# Tuning an antibody against a helix-turn-helix protein

The target, a helix-turn-helix protein from Brevibacterium: MQVATNVRRCRLRQDWSLSTLAEVMTTKAGRTINASGLQKIEAGVRRVDVDDLMALALCLGVTPNTLLLPYSYSDETSYAITGGADAWTGRQLWEWARGREALPVEVANTEVAQLLDQLRRHEFVLNNNPDESDGQDDGDD

The starting binder, an antibody Fv: VH: QVQLVESGGNVVQPGRSLRLSCTASGFSFSRSPMHWVRQAPDKGLEWVAIIFSDGITKFYADSVKGRFTISRDNSKDTLYLQMNSLRAEDTAVYYCAKQIHTYSAIIAMDVWGQGTTVTVSS VL: DIQMTQSPSTLSASVGDRVTITCRASQSYEDNLAWYQQKPGKAPKLLIYKATTLQSGVPSRFSGSGSGTEFTLTISGLQPDDFATYYCQQAPPLVTFGQGTKVEIK

Folding the sequences together gives this model.
Amino acid sequence: MQVATNVRRCRLRQDWSLSTLAEVMTTKAGRTINASGLQKIEAGVRRVDVDDLMALALCLGVTPNTLLLPYSYSDETSYAITGGADAWTGRQLWEWARGREALPVEVANTEVAQLLDQLRRHEFVLNNNPDESDGQDDGDD
Amino acid sequence: QVQLVESGGNVVQPGRSLRLSCTASGFSFSRSPMHWVRQAPDKGLEWVAIIFSDGITKFYADSVKGRFTISRDNSKDTLYLQMNSLRAEDTAVYYCAKQIHTYSAIIAMDVWGQGTTVTVSS
Amino acid sequence: DIQMTQSPSTLSASVGDRVTITCRASQSYEDNLAWYQQKPGKAPKLLIYKATTLQSGVPSRFSGSGSGTEFTLTISGLQPDDFATYYCQQAPPLVTFGQGTKVEIK
């Protein structure tokens, strides 16, 4: 379980006990998960809902992606991130999560399939990256 | 006020070259794939080429491969079509067109210029 | 050769009529089909994309239907502004327009 492993890694990197993290969760995020509950999360036997995930990320000083994804930026190992059969490398998952690249799919070796795949990849980037000039002062420069 | 304006159409002899320009305004040109589409006199529409925002990824109709080059300058909001080895059958009104932005991989052109006329004759 | 076939090539109709234009594609590619309207001396105008999605600003009397290899543009309650040539367009083979359907006043 990626979340369990990542929460433990990030906590230990801070040199924190489970009790310390529980205290920070209460004081910084207003979440009431005690040390026993956090131990179960790190053991992979307790589910982490989205609200708890956001609170853990805030308290551990990392992004939610750092808790969700394999902590690896290479093409050597592939990871399944759902219950499906598809797997992607750490680099592919991180580029995807940052909105920089769509996850690759198999594409037929025809020009029309390649054109449509390029359009799919283009739309992915636009849909995940707001135009940084939106709402900016146009008269500057 | 989204607008595309083509220019550079002319009367030229077969075998000659011509460069068309298309100036964009009122939308984020640098984020939009762009097309050229042509229409011969009293004929239907014929797609010519697409160029993606990176200025590198390009696709051409078979009828123009090796003779035409699509390009863009995102700093000038301008699309180009370099037409070499022109033939009589290249005689047409040439339109530039903006690829629609959607949440799926579809091909449609939601903004068109007024067109510029190219005539290739002796 | 042409891989998009429109029918009819020419259609005569009166204001208020319901007209139907059919486009048959040689391949199906996730209903990736668009309809355009073009008036003489003017650029084409997008009406419908993804077979059934109406473009913003297009009157609701226009509708698209069909899937796979057969698609239909319908104009319910034809208006004087609707006398024009209509083109379908699909991605396969690469980007292909139909030959057009001219809608004329009867």

The site is a helical stretch of the target from Glu111 to Asn127, followed by a loop carrying Asn129, Pro130 and Asp131. Antibody residues are numbered sequentially along each chain and marked heavy-chain or light-chain; unmarked residues belong to the target.

Every structure and verdict on binding here comes from computation, not experiment. Each variant is built on and compared with the baseline, the best design up to that point.

## The end of the helix and the adjoining loop

Problem: What does swapping heavy-chain His101 to Pro, in CDR-H3, do?

Solution: It is predicted to be deleterious. The histidine hydrogen-bonds to Glu123 and Asn127 and rests against Leu126, whereas proline, which has no hydrogen-bond donor, makes no lasting contact. Light-chain Pro92 reaches Leu116, but heavy-chain Arg31 loses His122 and Leu126, and heavy-chain Ile50 loses Leu115. The starting design remains the baseline.

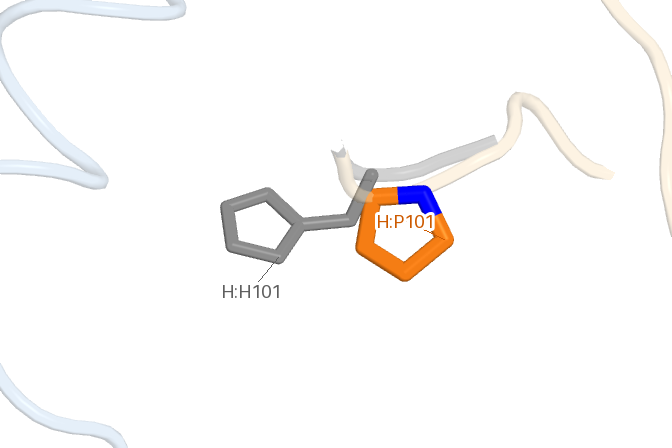
Heavy-chain His101 (gray) to Pro (orange), with the old binder laid onto the new pose; target residues, blue in these close-ups, are too distant to appear. Throughout, dashed lines are the polar contacts of just the one model drawn; the text follows the consensus of the predictions, so the two can differ.

Problem: How does heavy-chain His101 to Leu fare?

Solution: This swap is also predicted to be deleterious and is dropped. Leucine keeps the Leu126 packing but cannot form either hydrogen bond. Heavy-chain Arg31 and Ile50 suffer the same losses as before, despite new packing by heavy-chain Tyr103 and Ala105 and light-chain Pro92. Hydrophobic bulk alone seems insufficient here.

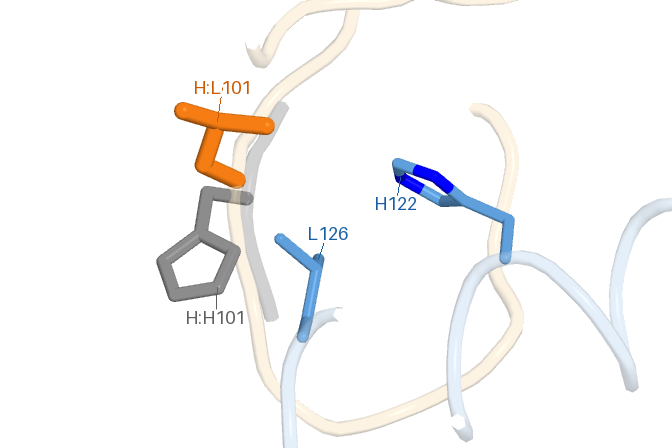
Heavy-chain His101 to Leu near His122 and Leu126, with the old binder laid onto the new pose.

Problem: What follows from heavy-chain Arg31 to Lys (CDR-H1) together with heavy-chain Phe59 to Val (CDR-H2)?

Solution: The pair is predicted to be strongly deleterious and is discarded. In the baseline, the arginine lies against Leu126 and Asp131, bonds to the Asn129 backbone, and bonds to His122 through its own backbone. The phenylalanine covers Gln114, Leu115 and Gln118. Lysine offers fewer hydrogen-bond donors and valine less surface, but the variant cannot be placed reliably, so neither swap can be singled out.

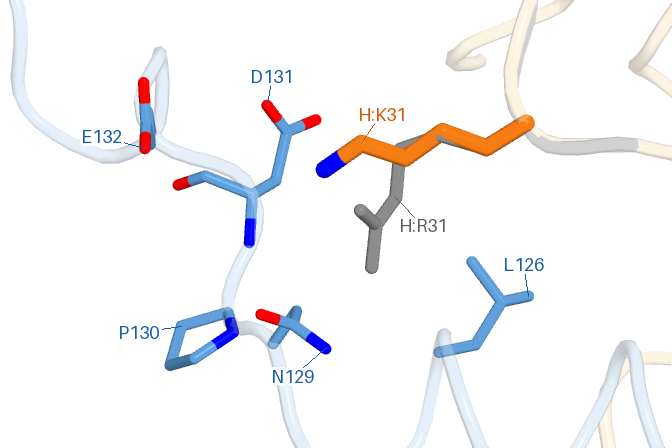
Heavy-chain Arg31 to Lys, laid onto the earlier pose, with Leu126, Asn129, Pro130, Asp131 and Glu132.

## CDR-L3 and Val112

Problem: What is the effect of light-chain Pro93 to Ser?

Solution: The prediction is beneficial, and this variant becomes the baseline. Both residues only graze Val112, but light-chain Tyr29 now packs against it. Removing the proline ring may let the light-chain loops settle closer to the helix.

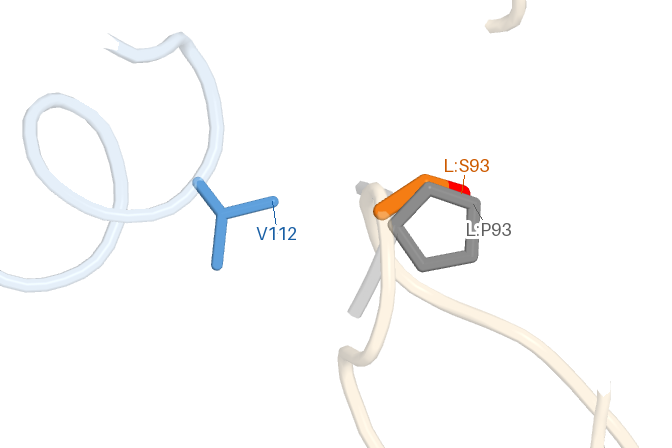
Light-chain Pro93 to Ser beside Val112.

Problem: What happens with heavy-chain His101 to Gly plus light-chain Ser93 to Asn?

Solution: Together they are predicted to be deleterious, so the baseline stands. Glycine gives up the histidine's Glu123 bond and Leu126 packing, while asparagine brushes Val112 much as serine does. The missing side chain is the likelier cause, though this variant does not isolate it.

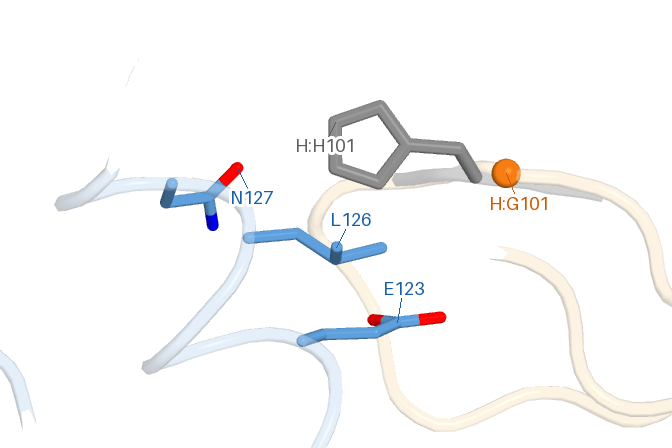
Heavy-chain His101 to Gly, with Glu123, Leu126 and Asn127.

## CDR-H3 along the helix

Problem: How does heavy-chain Ile106 to Tyr compare with the baseline?

Solution: It is predicted to be neutral and is not kept. Either side chain only skims Leu119, so the aromatic ring adds no evident grip.

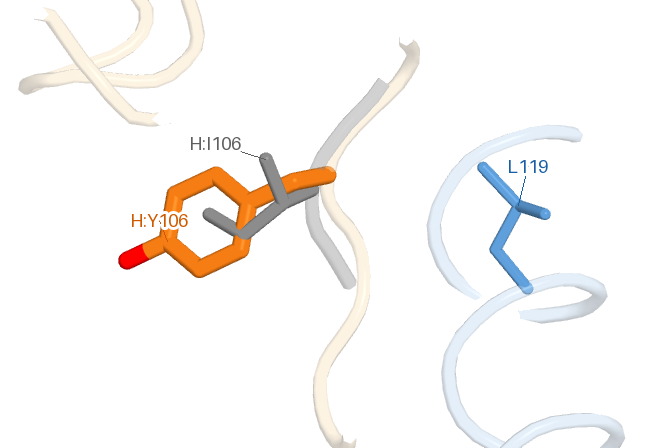
Heavy-chain Ile106 to Tyr near Leu119.

Problem: What results from combining heavy-chain Gln99 to Leu and Tyr103 to Phe?

Solution: A strongly deleterious effect is predicted, and both swaps are dropped. Glutamine packs against Leu119, but leucine hardly reaches it. Phenylalanine keeps tyrosine's contact with Asn127, while heavy-chain Ala105 loses Arg120. Each swap removes a polar group that might support the loop's shape, but the modest contact changes leave so large a penalty unexplained.

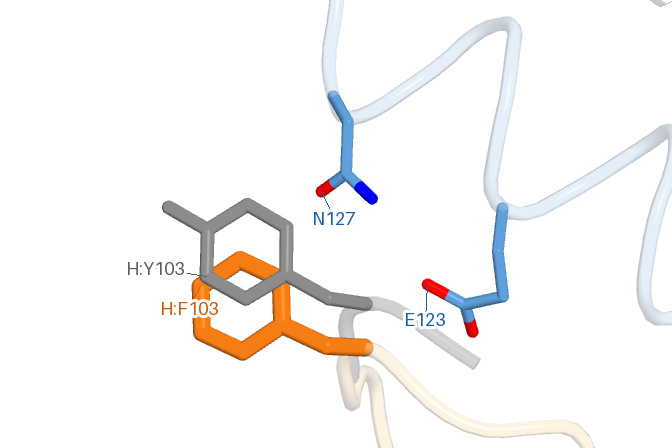
Heavy-chain Tyr103 to Phe, with Glu123 and Asn127.

Problem: What does heavy-chain His101 to Lys do?

Solution: The swap is predicted to be neutral, leaving the baseline unchanged. Lysine still leans on Leu126 but lacks histidine's bond to Glu123, which instead bonds to heavy-chain Thr102 and the backbones of heavy-chain Ser104 and Ala105. Set beside proline, leucine and glycine, this suggests a preference for a side chain that reaches Leu126 yet is polar enough to sit near an acid.

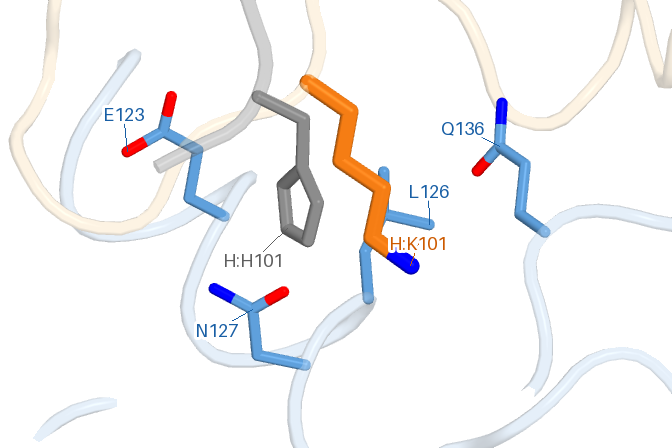
Heavy-chain His101 to Lys, with Glu123, Leu126, Asn127 and Gln136.

Problem: How does heavy-chain Phe59 to Val fare alongside heavy-chain Ser104 to Asn?

Solution: This combination comes out as predicted neutral and is not adopted. Valine gives up the ring's broad packing and only grazes Leu115, which light-chain Leu94 also loses. Meanwhile Glu123 trades its bond with heavy-chain His101 for bonds with heavy-chain Thr102 and the backbones of heavy-chain Asn104 and Ala105. Gains may offset losses. Valine's tolerance here casts suspicion on heavy-chain Arg31 to Lys in the earlier pair, without proving it responsible.

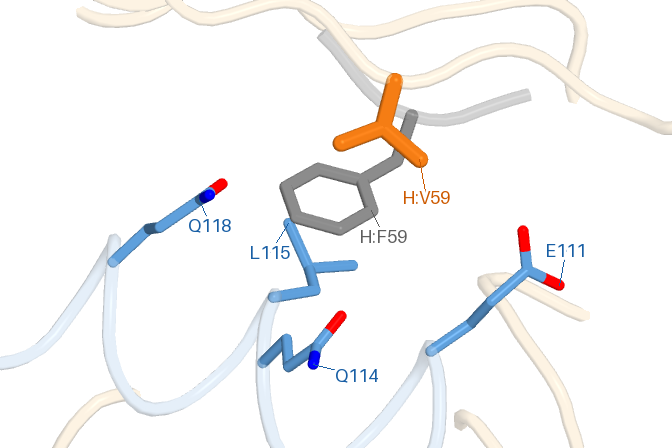
Heavy-chain Phe59 to Val, with Glu111, Gln114, Leu115 and Gln118.

Problem: What about heavy-chain Ile106 to Asp?

Solution: Aspartate is predicted to be deleterious and is set aside. Its contact with Leu119 is as faint as isoleucine's, so contacts do not explain the result. Since tyrosine is tolerated, the cost may come from putting a short, charged side chain in hydrophobic surroundings.

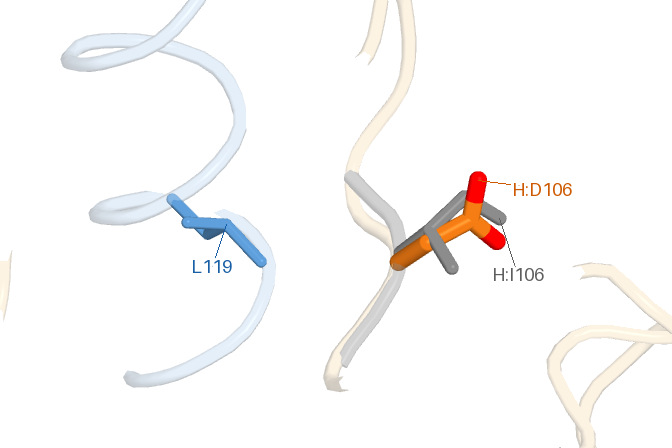
Heavy-chain Ile106 to Asp near Leu119.

## Around the helix and its loop

Problem: What is the effect of heavy-chain Ser28 to Gly, in CDR-H1?

Solution: Neutral is the prediction, and the serine stays. Although it hydrogen-bonds to Asp131 in the starting design, it makes only glancing contact in this baseline. Glycine loses that contact, apparently at little cost.

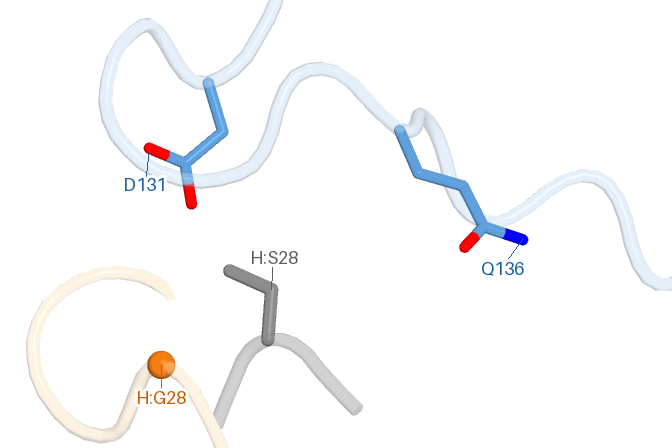
Heavy-chain Ser28 to Gly, with Asp131 and Gln136.

Problem: How does heavy-chain Phe52 to Tyr, in CDR-H2, turn out?

Solution: It is predicted to be strongly deleterious and is rejected. The phenylalanine nestles among Leu115, Gln118, Leu119 and His122, while the variant has no dependable modelled position on the target. The added hydroxyl probably crowds this snug patch or is buried without a partner.

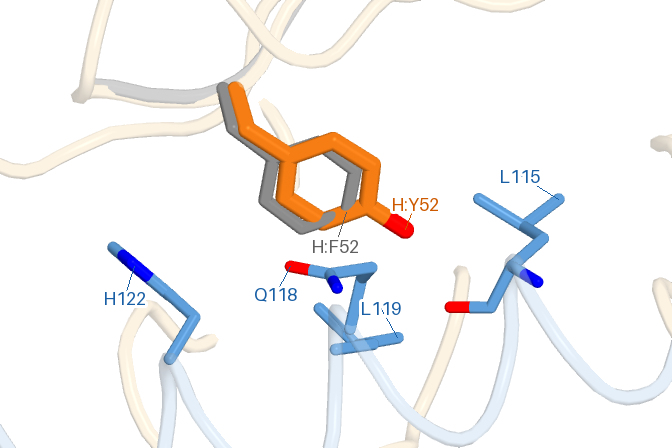
Heavy-chain Phe52 to Tyr, laid onto the earlier pose, with Leu115, Gln118, Leu119 and His122.

Problem: What does heavy-chain Thr102 to Asn, in CDR-H3, change?

Solution: The variant is predicted to be neutral, so threonine is retained. Threonine lightly touches Glu123 and Asn127, whereas asparagine bonds to Glu123 through its backbone. That bond needs no particular side chain and brings no clear gain.

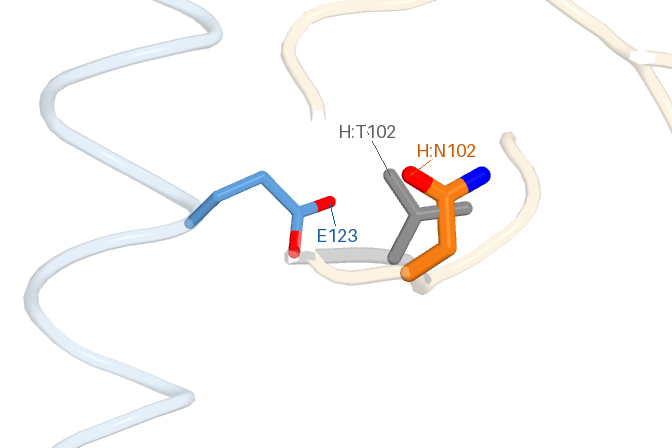
Heavy-chain Thr102 to Asn beside Glu123.

Problem: What comes of heavy-chain Pro33 to Val (CDR-H1) with heavy-chain Ile56 to Thr (CDR-H2)?

Solution: The pair is predicted to be beneficial and joins light-chain Ser93 in the baseline. Valine packs against His122 as proline does, and neither isoleucine nor threonine holds a contact. Glu123 releases heavy-chain His101 and bonds to heavy-chain Thr102 and the backbones of heavy-chain Ser104 and Ala105. Similar networks appear in neutral variants, so this cannot be the whole explanation, and neither swap can take sole credit.

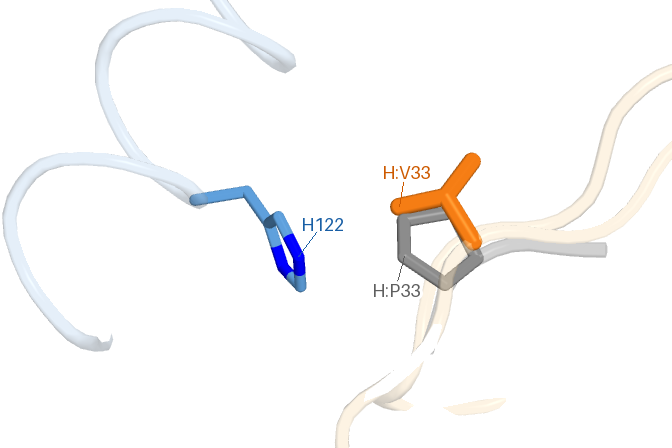
Heavy-chain Pro33 to Val against His122.

Problem: How does light-chain Ser93 to Gln compare?

Solution: It is predicted to be neutral, and serine stays. In this baseline the serine forms a backbone-to-backbone hydrogen bond with Val112. Glutamine keeps no stable contact, which suggests that the bond is dispensable.

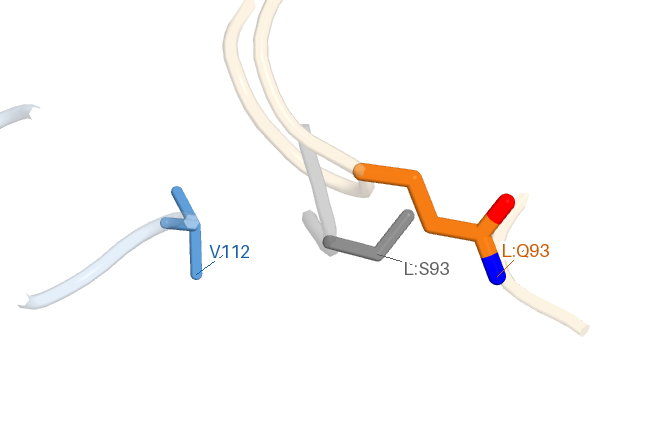
Light-chain Ser93 to Gln near Val112.

## The whole interface

The best design overall carries light-chain Pro93 to Ser and heavy-chain Pro33 to Val and Ile56 to Thr. It is predicted to be far better than the start, with moderate confidence in the modelled interface.

Its sequence: VH: QVQLVESGGNVVQPGRSLRLSCTASGFSFSRSVMHWVRQAPDKGLEWVAIIFSDGTTKFYADSVKGRFTISRDNSKDTLYLQMNSLRAEDTAVYYCAKQIHTYSAIIAMDVWGQGTTVTVSS VL: DIQMTQSPSTLSASVGDRVTITCRASQSYEDNLAWYQQKPGKAPKLLIYKATTLQSGVPSRFSGSGSGTEFTLTISGLQPDDFATYYCQQAPSLVTFGQGTKVEIK

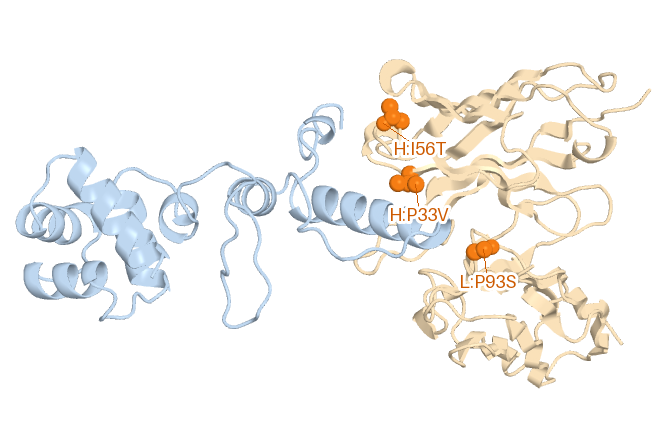
The final complex, with the target pale blue, the binder pale orange and the changed side chains as orange spheres.

The predictions favor hydrophobic cover along the helix, above all heavy-chain Phe52 against Gln118, Leu119 and His122. Heavy-chain Phe59 and Ile107 and light-chain Leu94 cover Leu115, though the first appears more replaceable than heavy-chain Phe52.

Polar partners suit the acidic positions. Heavy-chain Lys65 pairs with Glu111, heavy-chain Arg31 with Asp131, and CDR-H3 supplies hydrogen bonds to Glu123. Heavy-chain position 101 favors histidine or lysine against Leu126, and light-chain position 93 favors serine over proline, with glutamine tolerated. Heavy-chain Val33 and Thr56 are supported only as a pair.

In the heavy chain, the predictions argue against tyrosine at 52, aspartate at 106, and proline, leucine or probably glycine at 101. They also disfavor two combinations there: Lys31 with Val59, and Leu99 with Phe103.